# Nanobody substitutions against an EthD domain-containing protein

The target is an EthD domain-containing protein from Alphaproteobacteria.

Target sequence: MKDYCFVVFTKPVAGQDAEYNRWYDTRHVPDVLAVPGFVSARRYAADVEGGRQYLALYGMKADDPEAVLADLSARAGTERMPMSPALDNESISAVLYEALEPLEAASE

Starting nanobody, numbered sequentially along the chain: QWQLVESGGGLVQAGGSLRLSCTASGFTVVIDQMGWYRQTAGNEREWVAFINIFGYIKYADSVKGRFTISRDNAKNTVYLQMNSLKPEDTAVYYCAAKYTLSGDPGRTYLYWGQGTPVTVSS

Predicted structure:
């Protein structure tokens, strides 16, 4: 079993930031964390040219991270994980990182 | 080795049906969208349909109601069911996978299959 970070960039539909963020925080993140293998989530935002960009970092612990992402994908758009019309579906960008060995304080 | 392998093309009479498939294997990146493009001789590739990692589906206006995209996550396979085919649907159909490189998180790229020819005779 290894640790991963699932890195997702998305944007709201123009002018729908408030509803996009409400759905993301109150519904989407909890639904992603309900997928076995996901163990944490944190969201970030930055002002960039053309508007505000949003980032979600999901911690994952899995033997088979592809199976975890397949489970996520199978739930998305169903009653288990409803998607918001405030999400710009053409903006989605996702990357999976494998965690490197932790850096530990020197002992002795 | 990254691979997109298309199949299911061929010759069909107008009004007929074909089902294309595209299987992804060996990818070392997350594929956030898979879809189909088509190309006729001397023209640019035209987008046809896609399905993204969250199950969102979109079609080009020219194929809405006739084509259906679907996927089988267990097989990393995307299908294009093409019904009520017209001679103007004649093209080489390409599977495409959209992905992001970790070094450039704001930029997306397309990886292309080899293409599968479809001919619709009148």
């Amino acid at each position: 079993m290894k640790d991963y970070c699932f890195v997702v960039f998305t944007k709201p539909v123009a002018g729908q930031d408030a509803e996009y963020n409400r759905w993301y925080d109150t519904r989407h993140v909890p639904d992603v964390l309900a997928v076995p293998g996901f163990v944490s989530a944190r969201r970030y935002a930055a002002d960039v040219e053309g508007g505000r960009q949003y980032l979600a970092l999901y911690g994952m612990k899995a033997d088979d991270p592809e199976a975890v992402l397949a489970d996520l994908s199978a739930r998305a758009g169903t009653e288990r994980m409803p998607m918001s019309p405030a999400l710009d579906n053409e903006s989605i960008s996702a990357v999976l990182y494998e965690a490197l060995e932790p850096l530990e304080a020197a002992s002795e | 080795q990254w691979q997109l392998v298309e199949s299911g093309g061929g010759l069909v009479q107008a009004g007929g049906s074909l089902r294309l498939s595209c299987t992804a294997s060996g990818f070392t990146v997350v594929i956030d969208q898979m879809g189909w493009y088509r190309q006729t001789a001397g023209n640019e590739r035209e987008w046809v349909a896609f399905i993204n990692i969250f199950g969102y589906i979109k079609y080009a206006d020219s194929v809405k109601g006739r084509f259906t995209i679907s996927r089988d996550n267990a097989k990393n396979t995307v299908y294009l069911q093409m019904n009520s085919l017209k001679p103007e649907d004649t093209a080489v159909y390409y599977c495409a996978a959209k992905y992001t490189l970790s070094g450039d998180p704001g930029r997306t790229y397309l990886y292309w299959g080899q293409g599968t020819p479809v001919t619709v005779s009148s």

All structures and binding effects here are model predictions, and experiments might show something different.

## Isoleucine 53 to serine

Changing the nanobody's isoleucine 53 to serine gives a variant that ranks far worse than its parent, the starting design. In CDR2, Ile53 hydrogen-bonds through its backbone to target Ser73. Serine could offer the same backbone bond, yet no reliable binding mode emerges, suggesting that the branched, hydrophobic side chain helps seat the loop.

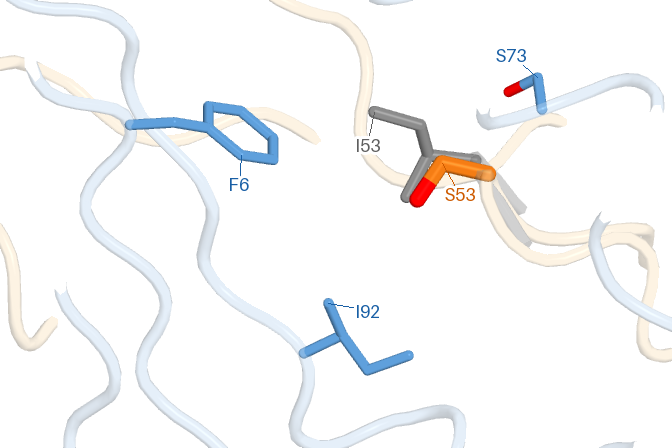
Isoleucine 53 to serine, with the old side chain gray, the new one orange, and target Phe6, Ser73 and Ile92 blue. Each close-up shows one of several predicted models, with close polar atoms joined by dashes; the text follows the consensus of the predictions, so the two can differ.

## Tyrosine 56 to serine

Predicted affinity decreases sharply with tyrosine 56 to serine. The parent's CDR2 ring rests against target Asn89, whereas the variant cannot be placed with confidence. Serine is probably too small to replace that broad surface.

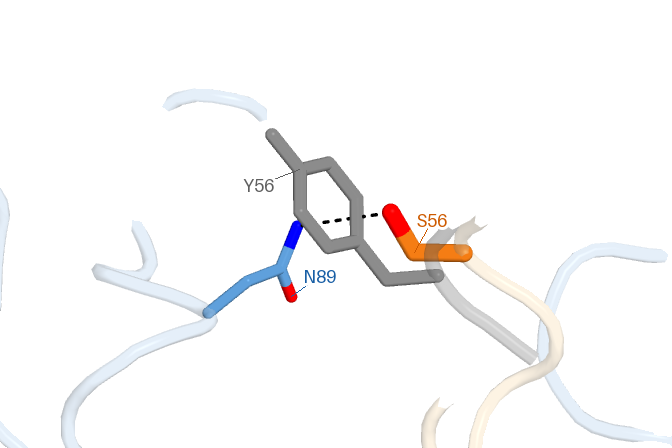
Tyrosine 56 to serine, beside target Asn89.

## Tyrosine 56 to phenylalanine

Tyrosine 56 to phenylalanine ranks about level with the parent, which is retained. The ring still lies against target Asn89, so the hydroxyl appears dispensable. Elsewhere, binder Asp32 gains contact with target Ser93, while binder Arg71 loses its hydrogen bond to the backbone of target Ser73.

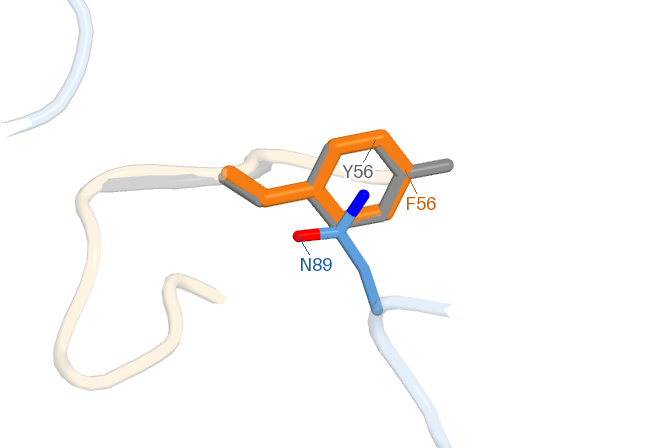
Tyrosine 56 to phenylalanine, beside target Asn89.

## Asparagine 52 to leucine

With asparagine 52 to leucine, the design ranks far worse. Asn52, in CDR2, hydrogen-bonds to both the backbone and side chain of target Asn89. Leucine is similar in size, but its side chain cannot form these bonds, which may explain why no convincing complex emerges.

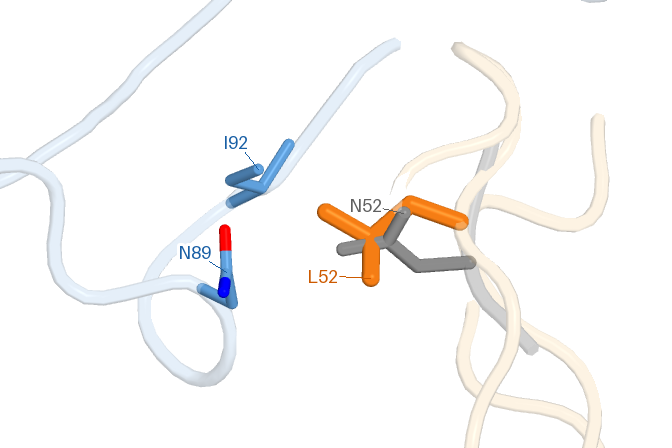
Asparagine 52 to leucine, with target Asn89 and Ile92.

## Phenylalanine 27 to leucine

Phenylalanine 27 to leucine leaves predicted affinity essentially unchanged and is not kept. Either CDR1 side chain only grazes target Glu66, so the ring probably adds little to the interface. Binder Thr100 and Gly106 gain hydrogen bonds to target Ala94 and Ser93, respectively, while Thr100 loses its packing against Ser93.

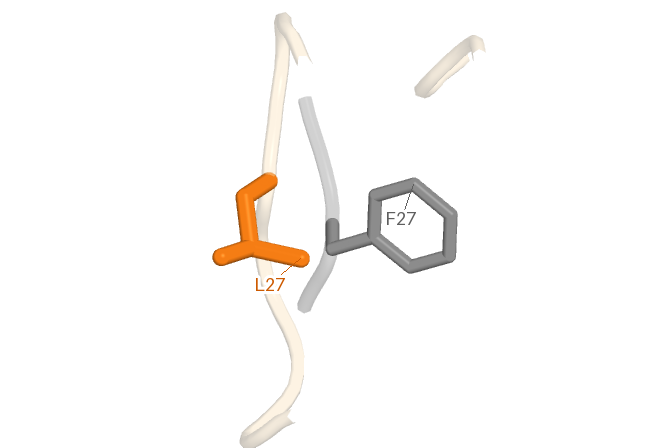
Phenylalanine 27 to leucine, with no target residue near enough to show.

## Asparagine 52 to tryptophan

The asparagine 52 to tryptophan variant ranks far worse than the parent. The small amide that bonds to target Asn89 gives way to a bulky double ring, and the binding mode becomes uncertain. Tryptophan can donate a hydrogen bond, but probably not with the geometry this site needs.

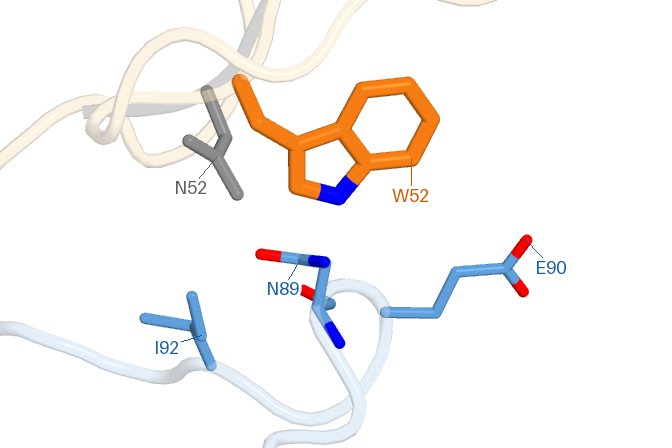
Asparagine 52 to tryptophan, with target Asn89, Glu90 and Ile92.

## Valine 30 to tryptophan

Changing valine 30 to tryptophan decreases predicted affinity. In the parent, this CDR1 valine nestles against target Phe6, Ala94, Val95 and Leu96, a hydrophobic patch on the strands. The variant has no dependable placement, so its contacts are unknown, but tryptophan may simply be too large for the patch.

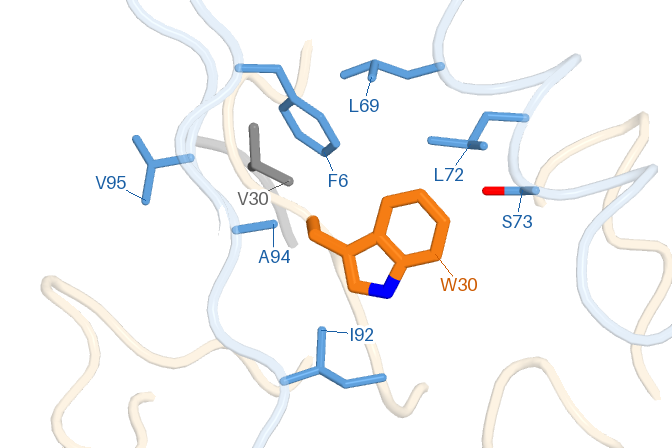
Valine 30 to tryptophan, with target residues including Phe6, Leu69, Leu72, Ala94 and Val95.

## Lysine 58 to histidine

Lysine 58 to histidine brings a large decrease in predicted affinity. Lys58, in CDR2, forms a salt bridge with target Glu90, while the variant yields no trustworthy complex. Histidine is shorter and mostly uncharged at neutral pH, so it likely lacks both the reach and the charge for this pairing.

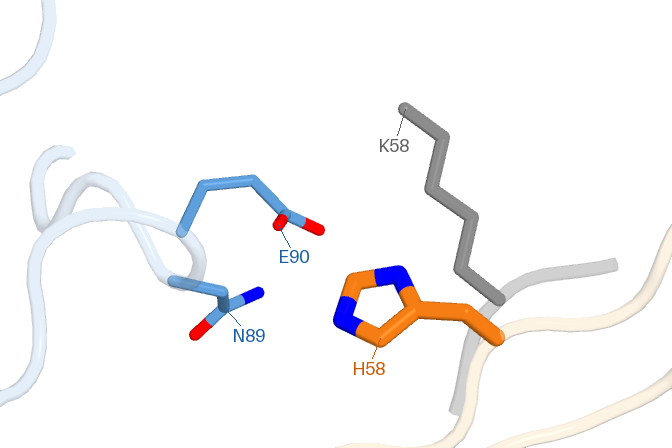
Lysine 58 to histidine, with target Asn89 and Glu90.

## Tyrosine 56 to leucine

The substitution of tyrosine 56 to leucine ranks far worse. Without the ring against target Asn89, the nanobody's placement is again uncertain. Since phenylalanine is tolerated and serine and leucine are not, a flat aromatic face seems to matter more than hydrophobicity alone.

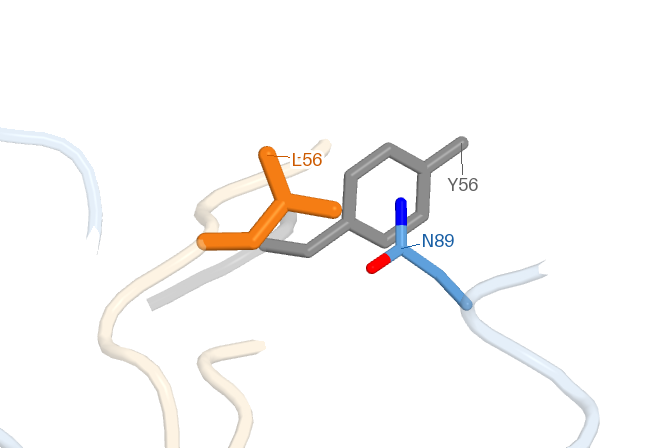
Tyrosine 56 to leucine, beside target Asn89.

## Glycine 55 to asparagine

Predicted affinity increases with glycine 55 to asparagine, and this variant becomes the parent. Gly55, in CDR2, has no lasting contact with the target, whereas Asn55 hydrogen-bonds to the backbone of target Ser73 and Ala76. Here a target helix gives way to a loop, an arrangement that often leaves backbone groups free for an amide partner. The new bonds plausibly outweigh the losses elsewhere: binder Arg71's bond to the Ser73 backbone and binder Thr100's packing against target Ser93.

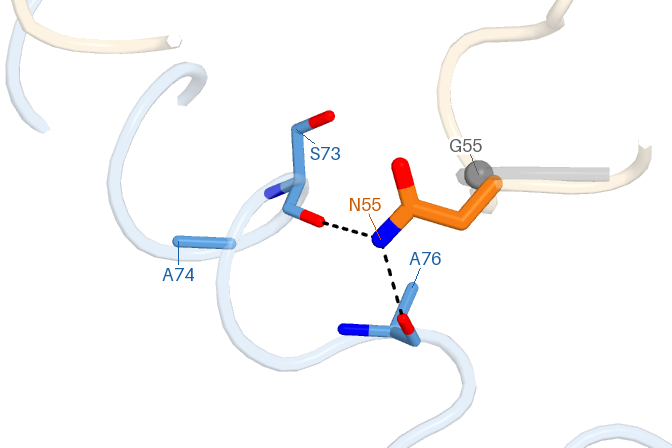
Glycine 55 to asparagine, with target Ser73, Ala74 and Ala76.

## Leucine 101 to isoleucine

Leucine 101 to isoleucine ranks about the same as the new parent and is not carried forward. Leu101, in CDR3, only brushes target Val95, and isoleucine makes no persistent contact. There seems to be little interaction to lose.

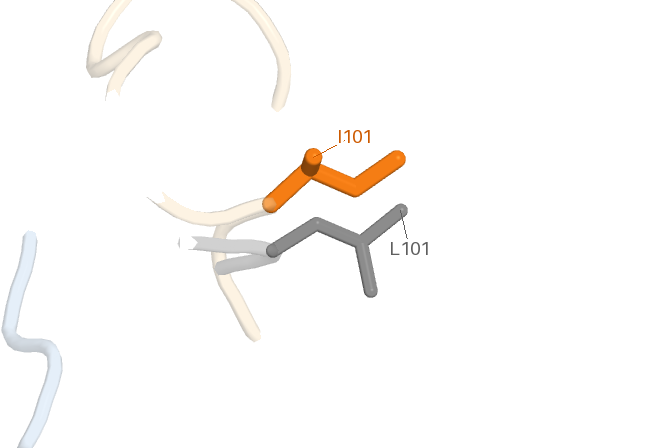
Leucine 101 to isoleucine, with no target residue near enough to show.

## Asparagine 52 to phenylalanine

Changing asparagine 52 to phenylalanine greatly decreases predicted affinity. The ring cannot replace the amide's hydrogen bonding to target Asn89, and no reliable binding mode is found. Together with leucine and tryptophan, this points to a need for a compact polar side chain.

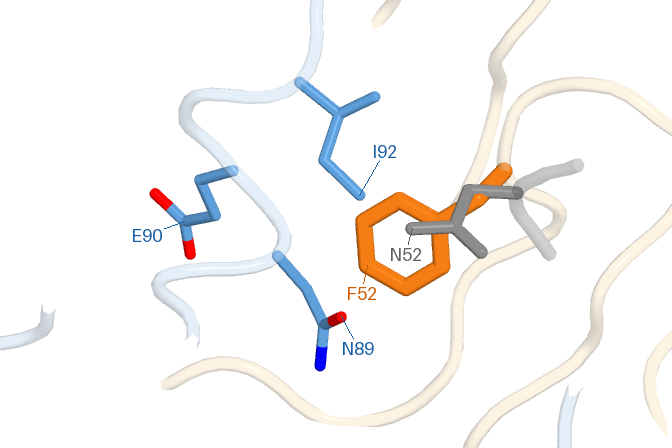
Asparagine 52 to phenylalanine, with target Asn89, Glu90 and Ile92.

## Serine 102 to proline

The serine 102 to proline variant ranks better and becomes the parent, with Asn55 retained. Ser102, in CDR3, lies against target Tyr97 and hydrogen-bonds to it through the binder backbone. Proline keeps both interactions and adds packing against target Val95. Its nonpolar ring probably suits this strand surface and may also stiffen the loop.

Elsewhere, binder Asp32 gains contact with target Ile92, and the backbone of binder Gly106 bonds to target Ser93. Binder Asn52 loses its bond to the backbone of target Asn89 but keeps the one to the side chain.

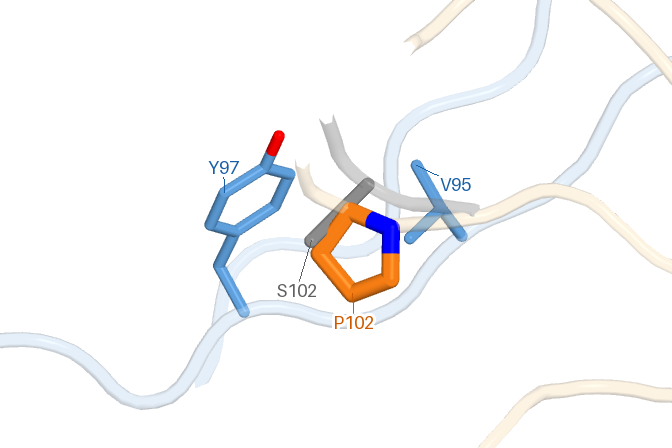
Serine 102 to proline, with target Val95 and Tyr97.

## Tyrosine 56 to tryptophan

With tyrosine 56 to tryptophan, the design ranks worse. The larger ring keeps the contact with target Asn89 and extends to Glu90, and binder Pro105 gains a backbone bond to target Ser93. However, binder Phe50 loses contact with Glu90, binder Asp32 leaves target Ile92, and binder Thr100 no longer bonds to the backbone of target Ala94. Tryptophan seems to supply the aromatic face at the cost of disturbing other contacts.

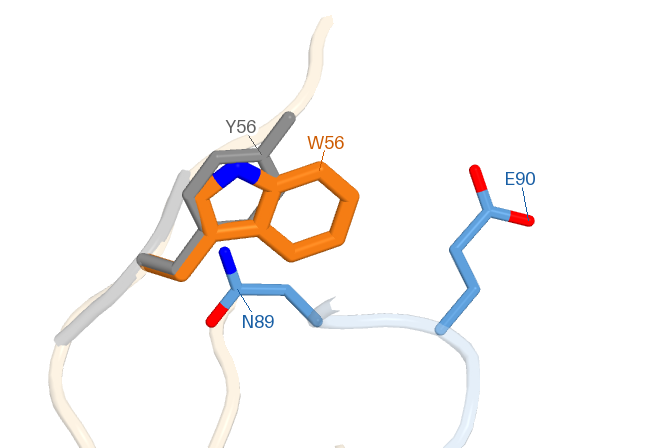
Tyrosine 56 to tryptophan, with target Asn89 and Glu90.

## Threonine 100 to tryptophan

Threonine 100 to tryptophan ranks far worse than the parent. Both CDR3 residues hydrogen-bond to target Ser93 and touch Val95. Tryptophan adds packing against Ser93 but loses the bond to the backbone of target Ala94, which binder Asp32 now makes. Target Ile92 loses its contact with Asp32 and its backbone bond to binder Lys98, and binder Phe50 separates from target Glu90. These scattered losses suggest that the bulk shifts how the nanobody sits.

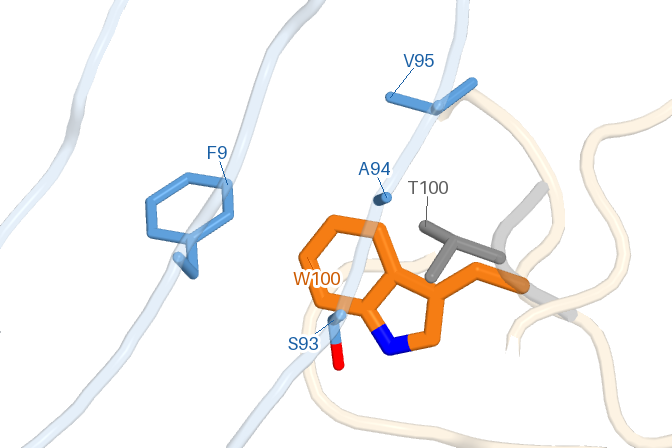
Threonine 100 to tryptophan, with target Phe9, Ser93, Ala94 and Val95.

## Glycine 103 to serine

Changing glycine 103 to serine increases predicted affinity, so it joins Asn55 and Pro102 in the parent. Gly103, in CDR3, only skims target Tyr97, and serine has no consistent target contact, so the contacts do not explain the gain. Reduced loop flexibility is one possibility.

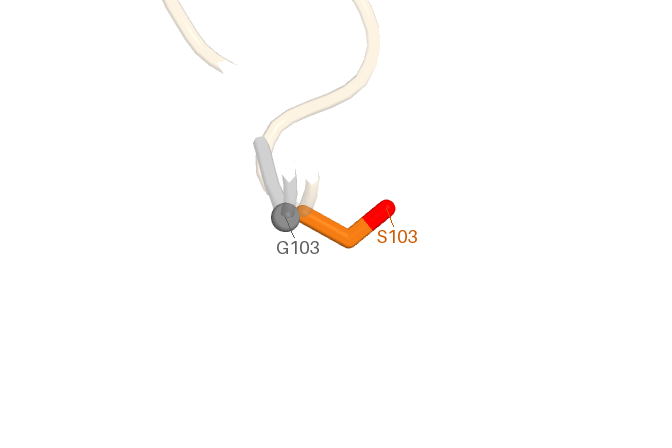
Glycine 103 to serine, with no target residue near enough to show.

## Arginine 107 to lysine

Predicted affinity holds roughly steady with arginine 107 to lysine, and the parent stays. Either CDR3 residue makes only glancing contact with target Ser93. The substitution preserves the positive charge and probably changes little that the target encounters.

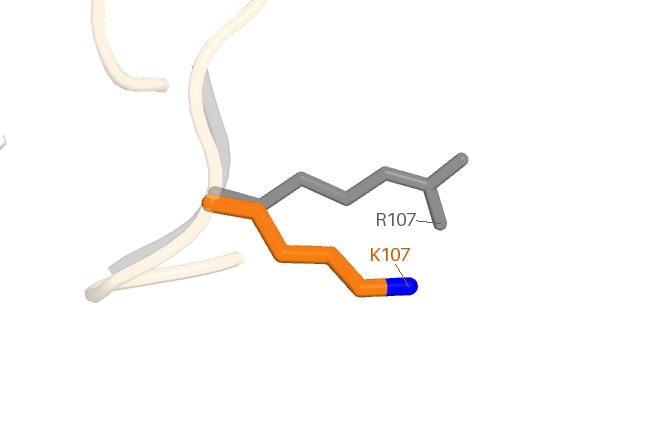
Arginine 107 to lysine, with no target residue near enough to show.

## The resulting design

The best design combines glycine 55 to asparagine, serine 102 to proline and glycine 103 to serine. It ranks far better than the start, and its interface is predicted with confidence.

Final sequence: QWQLVESGGGLVQAGGSLRLSCTASGFTVVIDQMGWYRQTAGNEREWVAFINIFNYIKYADSVKGRFTISRDNAKNTVYLQMNSLKPEDTAVYYCAAKYTLPSDPGRTYLYWGQGTPVTVSS

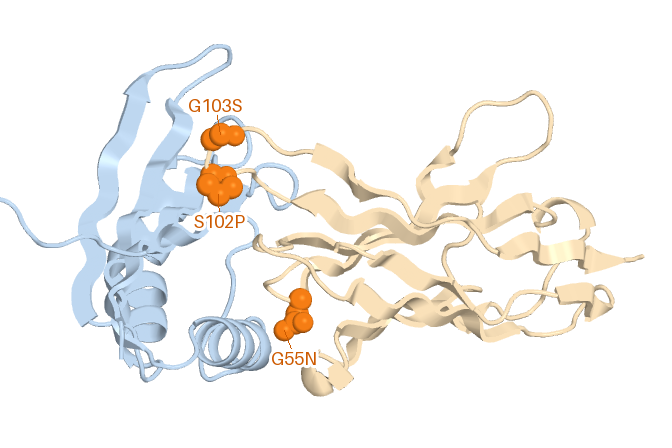
The final complex, with the target pale blue, the nanobody pale orange and the side chains that differ from the start as orange spheres.

## What this target wants from a binder

In CDR2, the predictions favor well-placed polar groups: Asn52 for target Asn89, Asn55 for the backbone of target Ser73 and Ala76, and the long, positive Lys58 for target Glu90. They also favor isoleucine over serine at binder position 53, and tyrosine or phenylalanine at 56. Binder Phe54 covers target Leu72, Ala76, Met83 and Ile92, though no variant tests its importance.

Along the target strand from Ser93 to Tyr97, the predictions favor compact binder residues: hydrophobic Val30, hydrogen-bonding Thr100 and closely packed Pro102. Serine is preferred to glycine at 103 for unclear reasons, while conservative substitutions at 27, 101 and 107 make little difference.

The predictions argue against tryptophan at binder positions 30, 52, 56 and 100, hydrophobic replacements for Asn52, histidine at 58, and loss of the ring at 56. A larger side chain can touch more of this target locally and still be predicted to bind less well.